# Fitting an antibody to a TfoX N-terminal domain

How does an antibody grip a helical surface where exposed hydrocarbon lies among charged side chains? It must cover the greasy parts while leaving each nearby charge a partner or access to water. This is the problem posed by our target, a TfoX N-terminal domain-containing protein from Alphaproteobacteria.

Target sequence: MSDLMETVLIERTRELIPDDNVEQKKMFGSTCFMVNGNMLICASKRGLMARVGKDQEAEALSKPHATPCRPAGRPMPGFIRVEPEGIESDKDLKSWVDLARNYVCALPPKQAKPRKSKSGKARP

Starting antibody Fv: VH: DVHLQESGPGLVKPSQSLSLTCYVTGYLDTGNVVYTWIRQFPGNKLEWMGYIFPSGSPYYNPSLKNRISITRDTSKNQFFLKLNSVTAEDTASYYCAAVLPKPKGIKVYWGQGTTLTVSS VL: QIVLTQSPAIMSASPGEKVTLTCSASSTIDGDNLYWYQQKPGSSPKLWIYSASNLASGVPARFSGSGSGTSYSLTISSLEAEDGASYFCHQSQGLPATFGGGTKLEIK

Co-folded model of the target and the binder:
Amino acid sequence: MSDLMETVLIERTRELIPDDNVEQKKMFGSTCFMVNGNMLICASKRGLMARVGKDQEAEALSKPHATPCRPAGRPMPGFIRVEPEGIESDKDLKSWVDLARNYVCALPPKQAKPRKSKSGKARP
Amino acid sequence: DVHLQESGPGLVKPSQSLSLTCYVTGYLDTGNVVYTWIRQFPGNKLEWMGYIFPSGSPYYNPSLKNRISITRDTSKNQFFLKLNSVTAEDTASYYCAAVLPKPKGIKVYWGQGTTLTVSS
Amino acid sequence: QIVLTQSPAIMSASPGEKVTLTCSASSTIDGDNLYWYQQKPGSSPKLWIYSASNLASGVPARFSGSGSGTSYSLTISSLEAEDGASYFCHQSQGLPATFGGGTKLEIK
């Protein structure tokens, strides 16, 4: 994935997240979108990592271009990797955002400093 | 399929502003497309001038020193270049292009180019 | 700014010869951000190779791309008369995005 495609993916993902309380963080070479301090989705040159939760994992893995998230070969239950092919359309990307929100938005807040950044255009 | 066409004045006097329009026809996924302006000088050197991303965020070549503005009108499938305070060094062929990044490659659609001459 | 250097500016070769065009970068480029364009007189540039090594649609199989880091190449395994053109490398990793100065390939 080129730097242009990564920038486009980050912008598309932010636009499809309807929550007002979204924070962007740089983590693990990715741009991670946090809702109430909980990781929702990370976007990178490798595509997407979506936090869908264990109960939705079977449904998520039935979708095209989805694989279990296995950092350093270790299983990471409730997290799904989506190859860029699986998020090419806004319809497909939104389906992943919605699936992740179904789990993450039900979680208790993790941190007590939700300050919105006004620098959402800062990626060259 | 997809077609881009530049439109502009052809001749501009020094110190004036250049304004170009790129007309886009055919189907193009505007949610994923990056529009760009590229110019080619006499002697064939190519220069990237700037991008405008799907969000409307522009990114400019620093060499153009705040002389440049790139904007778009999504309702008309058009995007625009404005270059202020032109000199003879801005004489070039100007191309608009649409860049559609894909997981397995990239699609790039170029206009035919329009020549701009800066002369008194 | 990442400077792309293409040498020589003009190259001559005969049909059937193997031709290699080079592109050197002033700093490391991820190959996914490295492109080659072909341009014939009177036409706009055409995407020829993307992600350093992948052929754009309709590009003949005699073309290949290779390289990484600061050194990239476009190779024509057996030159054909229709391959006479200028070839530009391009990077979109850093701002500004830049082009090489081009190599004009002339058919003997």

Binder residues are marked HC (heavy chain) or LC (light chain), and unmarked residues belong to the target. Numbering runs sequentially along each chain. All structures and binding outcomes here are computed predictions, not assay results.

## The polar edges around Asp3 and Glu11

What happens with HC S55D+Y59N and LC D32N+N33D? HC Ser55 hydrogen-bonds to Glu11, which HC Tyr59 grazes. LC Asp32 bonds to the Met1 backbone, and LC Asn33 to the backbone and side chain of Asp3.

The variant is predicted to bind far worse than the start and cannot be placed reliably. Carboxylates facing Glu11 and Asp3 would plausibly be repelled.

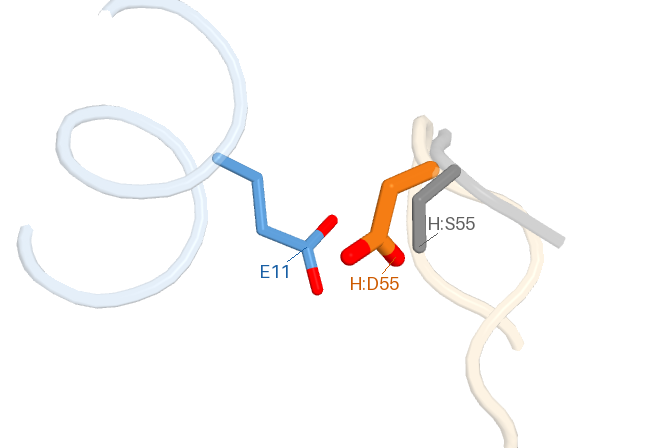
HC S55D is overlaid on the earlier pose near Glu11, with the old side chain gray, the new one orange and the target blue. Here and below, any dashes link polar atoms that lie close in one sampled model; the text goes by what most predictions agree on, which may be fewer bonds.

How does HC Y59F with LC D32G+Y35H fare? The tyrosines only brush Glu11 and Ser2, respectively, while LC Asp32 holds Met1.

Predicted affinity is lower. None of the new residues keeps a steady contact. LC Gln93 and LC Leu95 reach Asp3, but LC Asn33 loses its bonds there, and HC Asn32 its bond to Arg12. Removing the hold on Met1 may let the interface shift.

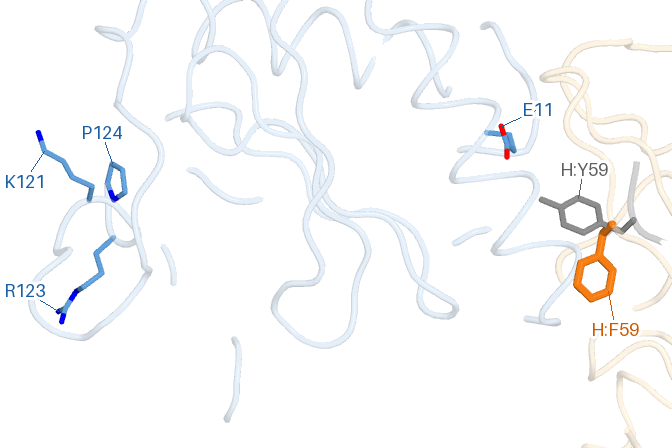
HC Y59F is shown with Glu11, Lys121, Arg123 and Pro124.

Can similar polar groups be exchanged, as in HC N32D+S55N+Y59H and LC D32Q? The old residues bond to Arg12, bond to Glu11, skim Glu11 and bond to Met1, in that order.

This variant is far inferior by the score, with no dependable pose. An aspartate might suit Arg12, but it could also meet the nearby acids Glu88 and Asp90.

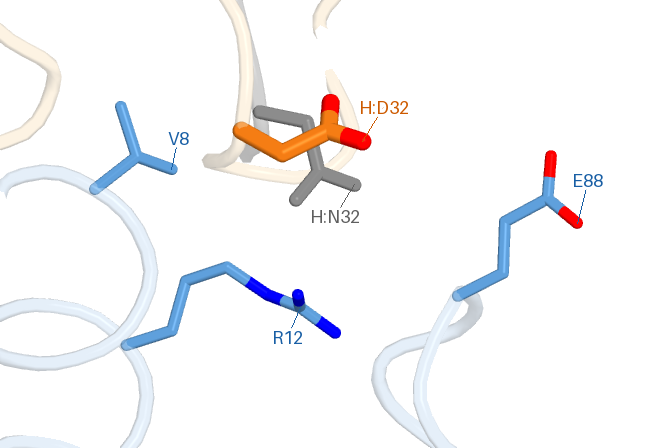
HC N32D is shown with Val8, Arg12 and Glu88.

## The first helix and its flanks

What about HC G31D+F53Y+P54F with LC N33S? HC Phe53 lies across Leu4, Thr7, Val8 and Glu11. HC Gly31 and HC Pro54 lightly touch Val8, and LC Asn33 bonds to Asp3.

The set is predicted to impair binding severely, leaving the pose uncertain. Added bulk may crowd the helix, while serine may be too short for Asp3.

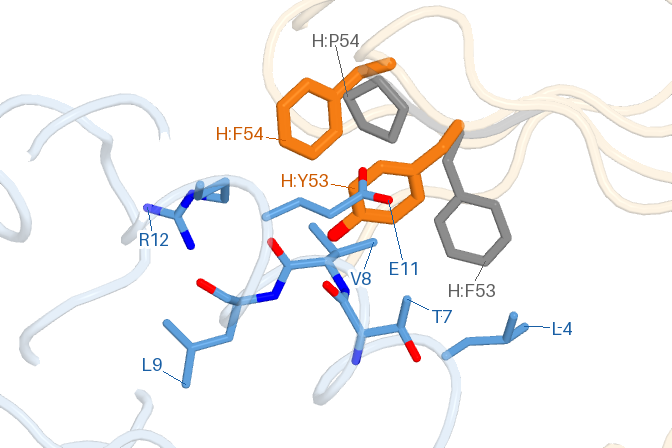
HC F53Y+P54F is overlaid on the earlier pose beside Leu4, Thr7, Val8 and Glu11.

Where does HC S57Y+K102N with LC N33D lead? HC Ser57 grazes Glu11, HC Lys102 forms a salt bridge with Glu88, and LC Asn33 holds Asp3.

Predicted affinity is much lower, and no trustworthy complex emerges. The variant removes a positive charge and again sets an acid against Asp3, both likely drawbacks on this acidic surface.

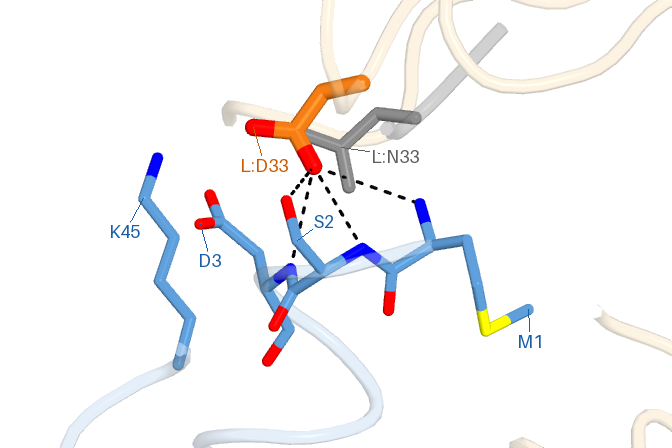
LC N33D is shown with Met1, Ser2, Asp3 and Lys45.

What do the hydrophobic replacements HC S55L and LC S92F do? The first serine bonds to Glu11, and the second just reaches Asp3 and Leu4.

They are computed to be unfavorable. HC Leu55 rests against Glu11 and Glu15, with a backbone hydrogen bond to Glu11, and LC Phe92 meets Leu4. However, HC Asn32 loses its bond to Arg12, and covering acids with hydrocarbon may cost more than the packing returns.

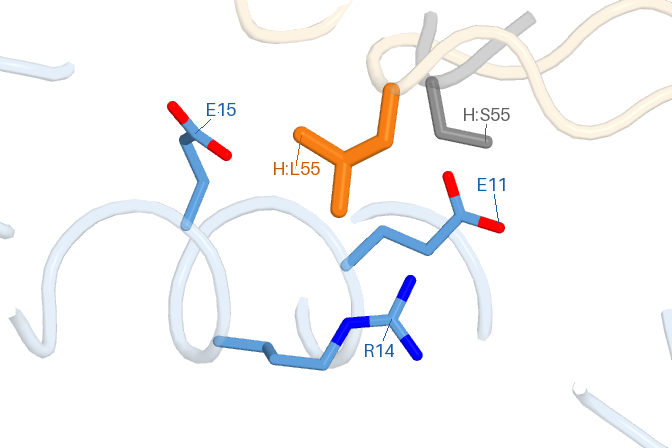
HC S55L is shown with Glu11, Arg14 and Glu15.

How much do light contacts matter in HC V99T+K104D with LC S92P? HC Val99 skims Leu4, HC Lys104 skims Glu85, and LC Ser92 sits at the edge of Asp3 and Leu4.

The variant is predicted to bind much worse, and its placement is unresolved. Such faint contacts explain little, though an acid near Glu85 or a proline-distorted loop could be responsible.

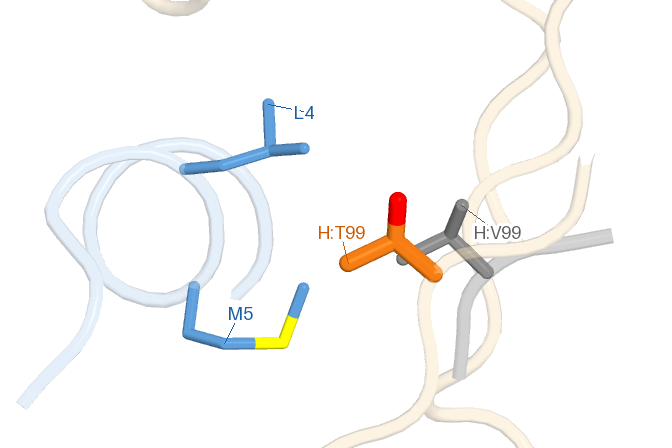
HC V99T is shown with Leu4 and Met5.

And HC N32H+S55R? The asparagine hydrogen-bonds to Arg12 and the serine to Glu11.

The pair is predicted to improve binding and becomes the running best. HC His32 bonds to both Arg12 and Asp90. HC Arg55 lies along Glu11, bonds to it through the backbone and forms a salt bridge with Glu15. Unlike leucine, arginine offers a charged tip to these acids. The longer reach of both residues may outweigh the loss of the HC Lys102 bridge to Glu88.

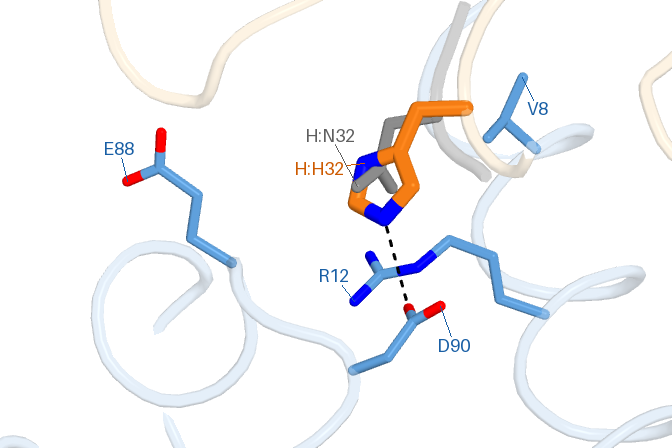
HC N32H is shown with Val8, Arg12, Glu88 and Asp90.

## The patch between Met5 and Glu88

What follows from adding HC K102R+P103L and LC L95N? HC Lys102 now only brushes Met5 and Glu88, HC Pro103 sits against Met5, Pro84, Glu85 and Glu88, and LC Leu95 has no steady partner.

Predicted affinity is higher, so all three mutations are carried forward. HC Leu103 keeps the proline's contacts, adds Met1 and makes a backbone hydrogen bond to Glu88, plausibly through the amide hydrogen that proline lacks. The other two residues gain nothing evident, though their effects are not isolated. Nearby, HC Pro101 reaches Val8, HC Phe53 leaves Glu11, and HC Arg55 approaches the like-charged Arg14.

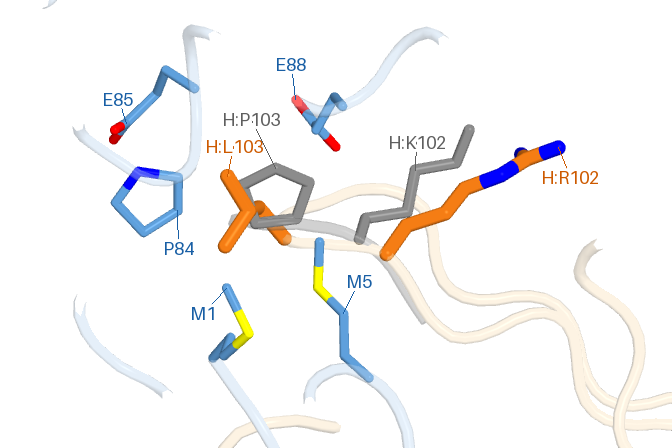
HC P103L+K102R is shown with Met1, Met5, Pro84, Glu85 and Glu88.

How does the running best respond to HC V99G+L103A with LC D32E+N33P? HC Val99 grazes Leu4, HC Leu103 covers the patch just described, and the LC pair holds Met1 through Asp3.

The result is far inferior by the score. HC Ala103 keeps the Glu88 bond but misses both methionines. HC Gly99 and LC Glu32 make no steady contact, and LC Pro33 merely brushes Ser2. Losing hydrophobic cover and polar bonds together probably explains the drop.

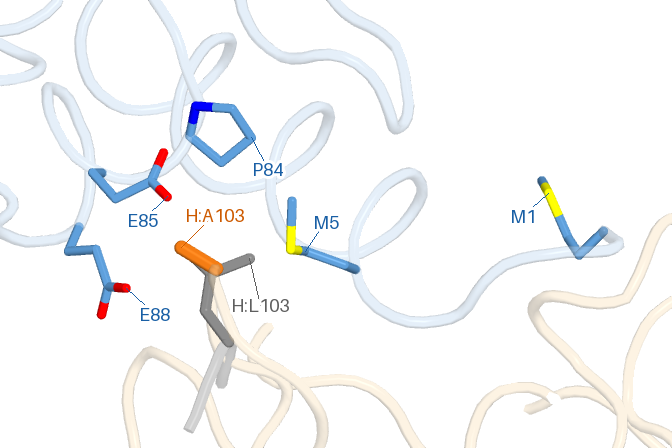
HC L103A is shown with Met1, Met5, Pro84, Glu85 and Glu88.

## The surface around Leu4 and Val8

What of HC Y51R+F53Y with LC N33K? Both aromatic rings lean on Leu4, HC Phe53 also covers Thr7 and Val8, and LC Asn33 bonds to Asp3.

Binding is predicted to be far worse, with no reliable pose. Lysine might seem suited to Asp3, but it may not reproduce the backbone bond, and arginine brings a charge to hydrophobic Leu4.

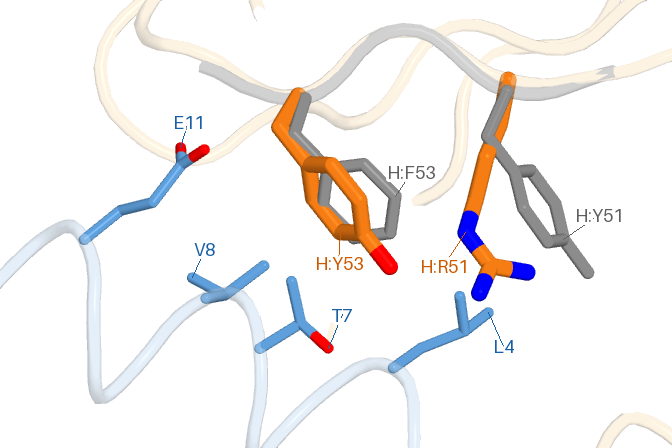
HC F53Y+Y51R is overlaid on the earlier pose beside Leu4, Thr7, Val8 and Glu11.

Suppose we make HC G31Y+P54A+P101G? The glycine skims Val8 and Arg12, HC Pro54 rests on Val8, and HC Pro101 covers Leu4, Met5 and Val8.

This is computed to be strongly unfavorable. HC Tyr31 reaches Glu15 and Asp90, but HC His32 leaves Asp90, HC Ala54 loses contact, and HC Gly101 hardly meets the helix. New contacts at the edge apparently cannot repay thinner packing at the center.

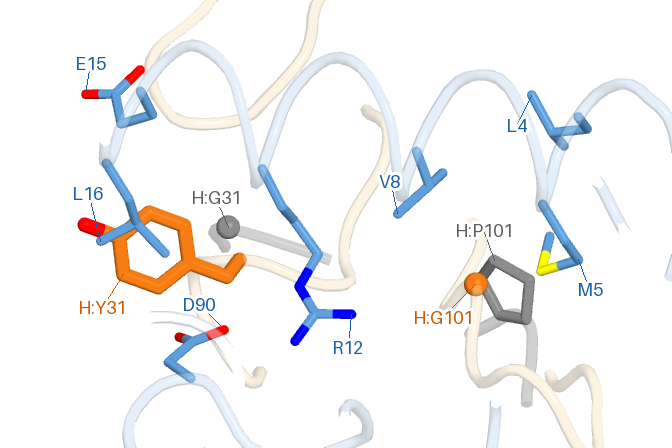
HC G31Y+P101G is shown with Leu4, Met5, Val8, Arg12, Glu15 and Asp90.

What comes of HC P54R with LC N33H+S92E? The old residues contact Val8, Ser2 and Asp3, and Leu4, respectively.

Predicted affinity is far lower, and the complex cannot be modelled with confidence. Charges now face two hydrophobic residues, a likely mismatch, and histidine may not fit the bonding geometry at Asp3.

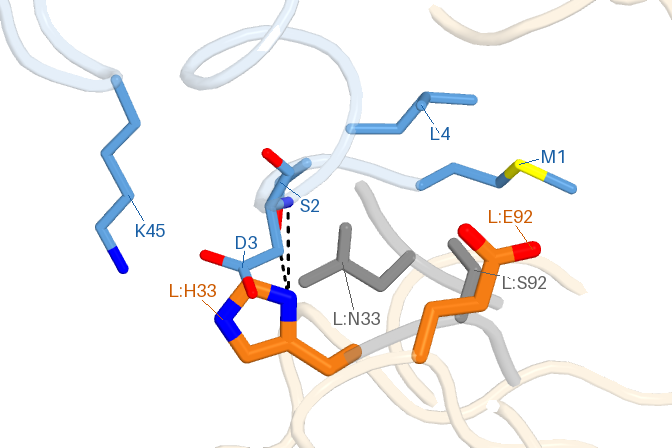
LC N33H+S92E is shown with Met1, Ser2, Asp3, Leu4 and Lys45.

How does a more flexible loop, HC F53G+P54G, compare? The phenylalanine covers Leu4, Thr7 and Val8, and the proline adjoins Val8.

The pair is predicted to impair binding greatly. HC Gly54 gains a backbone bond to Glu11 and HC Val34 meets Leu4, but the original packing disappears, and HC Arg55 loses its Glu11 bond and Glu15 bridge. The two rings probably both cover the helix and position their neighbor.

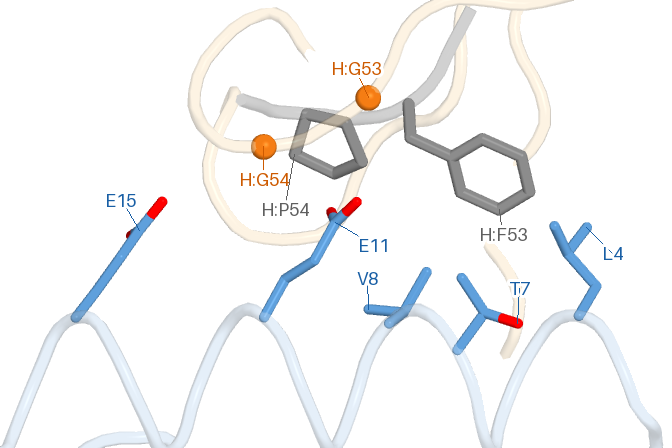
HC F53G+P54G is shown with Leu4, Thr7, Val8, Glu11 and Glu15.

What about HC G31S+P101L+I106T with LC Y35W? HC Gly31 grazes Val8 and Arg12, HC Pro101 covers Leu4, Met5 and Val8, HC Ile106 has no steady partner, and LC Tyr35 brushes Ser2.

The variant is superior by the score and becomes the running best. HC Ser31 bonds to Asp90, while HC His32 trades Asp90 for the Glu88 backbone. HC Leu101 covers the same residues as proline, LC Trp35 skims Leu4, and HC Thr106 stays clear. HC Phe53 regains Glu11, though HC Leu103 leaves Met1. Rearranged bonds and snugger packing may both contribute.

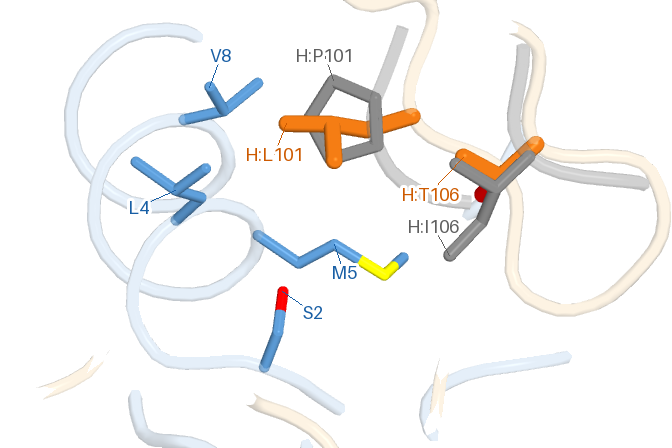
HC P101L+I106T is shown with Ser2, Leu4, Met5 and Val8.

## The target's amino terminus

What is the effect of HC R102G with LC D32E+S92P? The arginine lightly touches Met5 and Glu88, LC Asp32 bonds to Met1 and lies against Ser2, and LC Ser92 meets Leu4.

The variant is predicted to bind far worse. HC Gly102 and LC Glu32 lack steady contacts, and LC Pro92 only grazes Leu4. LC Asn33 loses its Asp3 bonds, and LC Asp30 moves near that acid. Despite a new bond from HC Ser57 to Glu11, the light chain seems to slip out of register.

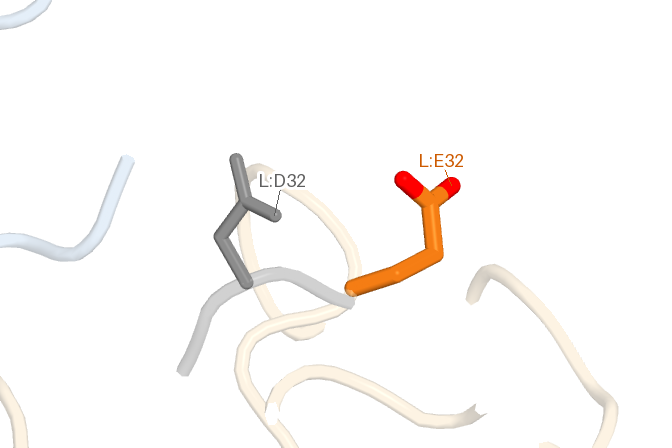
LC D32E is shown with the old binder overlaid on the new pose, with no target residue close enough to draw.

## What the target wants

The best design overall carries HC G31S+N32H+S55R+P101L+K102R+P103L+I106T and LC Y35W+L95N. It has a confidently modelled interface and is predicted to bind far better than the start.

Its sequence: VH: DVHLQESGPGLVKPSQSLSLTCYVTGYLDTSHVVYTWIRQFPGNKLEWMGYIFPRGSPYYNPSLKNRISITRDTSKNQFFLKLNSVTAEDTASYYCAAVLLRLKGTKVYWGQGTTLTVSS VL: QIVLTQSPAIMSASPGEKVTLTCSASSTIDGDNLWWYQQKPGSSPKLWIYSASNLASGVPARFSGSGSGTSYSLTISSLEAEDGASYFCHQSQGNPATFGGGTKLEIK

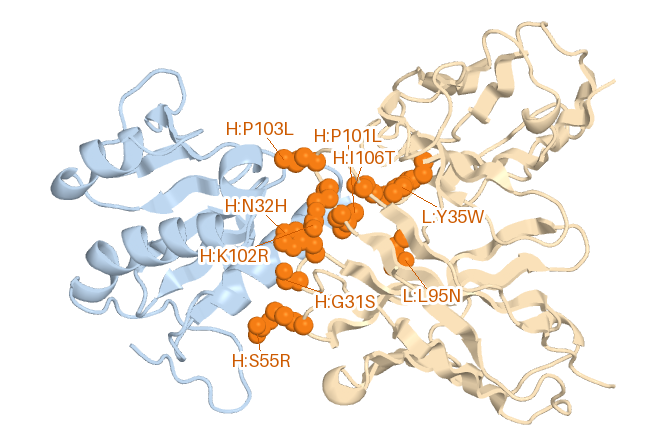
The final complex shows the target in pale blue, the binder in pale orange and the changed side chains as orange spheres.

The predictions favor hydrophobic cover over Leu4, Met5 and Val8, supplied by HC Tyr51, HC Phe53, HC Pro54 and HC Leu101. HC Leu103 extends it toward Pro84 and offers a backbone bond to Glu88.

Around that center, they favor matched polar groups: a small hydroxyl at HC 31 for Asp90, histidine at HC 32 for Arg12 and the Glu88 backbone, and a long cation at HC 55 for Glu11 and Glu15. On the light chain, they favor keeping LC Asp30 for Lys45, LC Asp32 for Met1, LC Asn33 for Asp3, and a small LC Ser92 beside Leu4.

They disfavor new acids facing the target's acids, charges against Leu4 or Val8, and trimming central side chains to glycine or alanine. Every variant replacing LC Asp32 or LC Asn33 is predicted to bind worse, but since mutations always come in groups, these preferences remain inferences.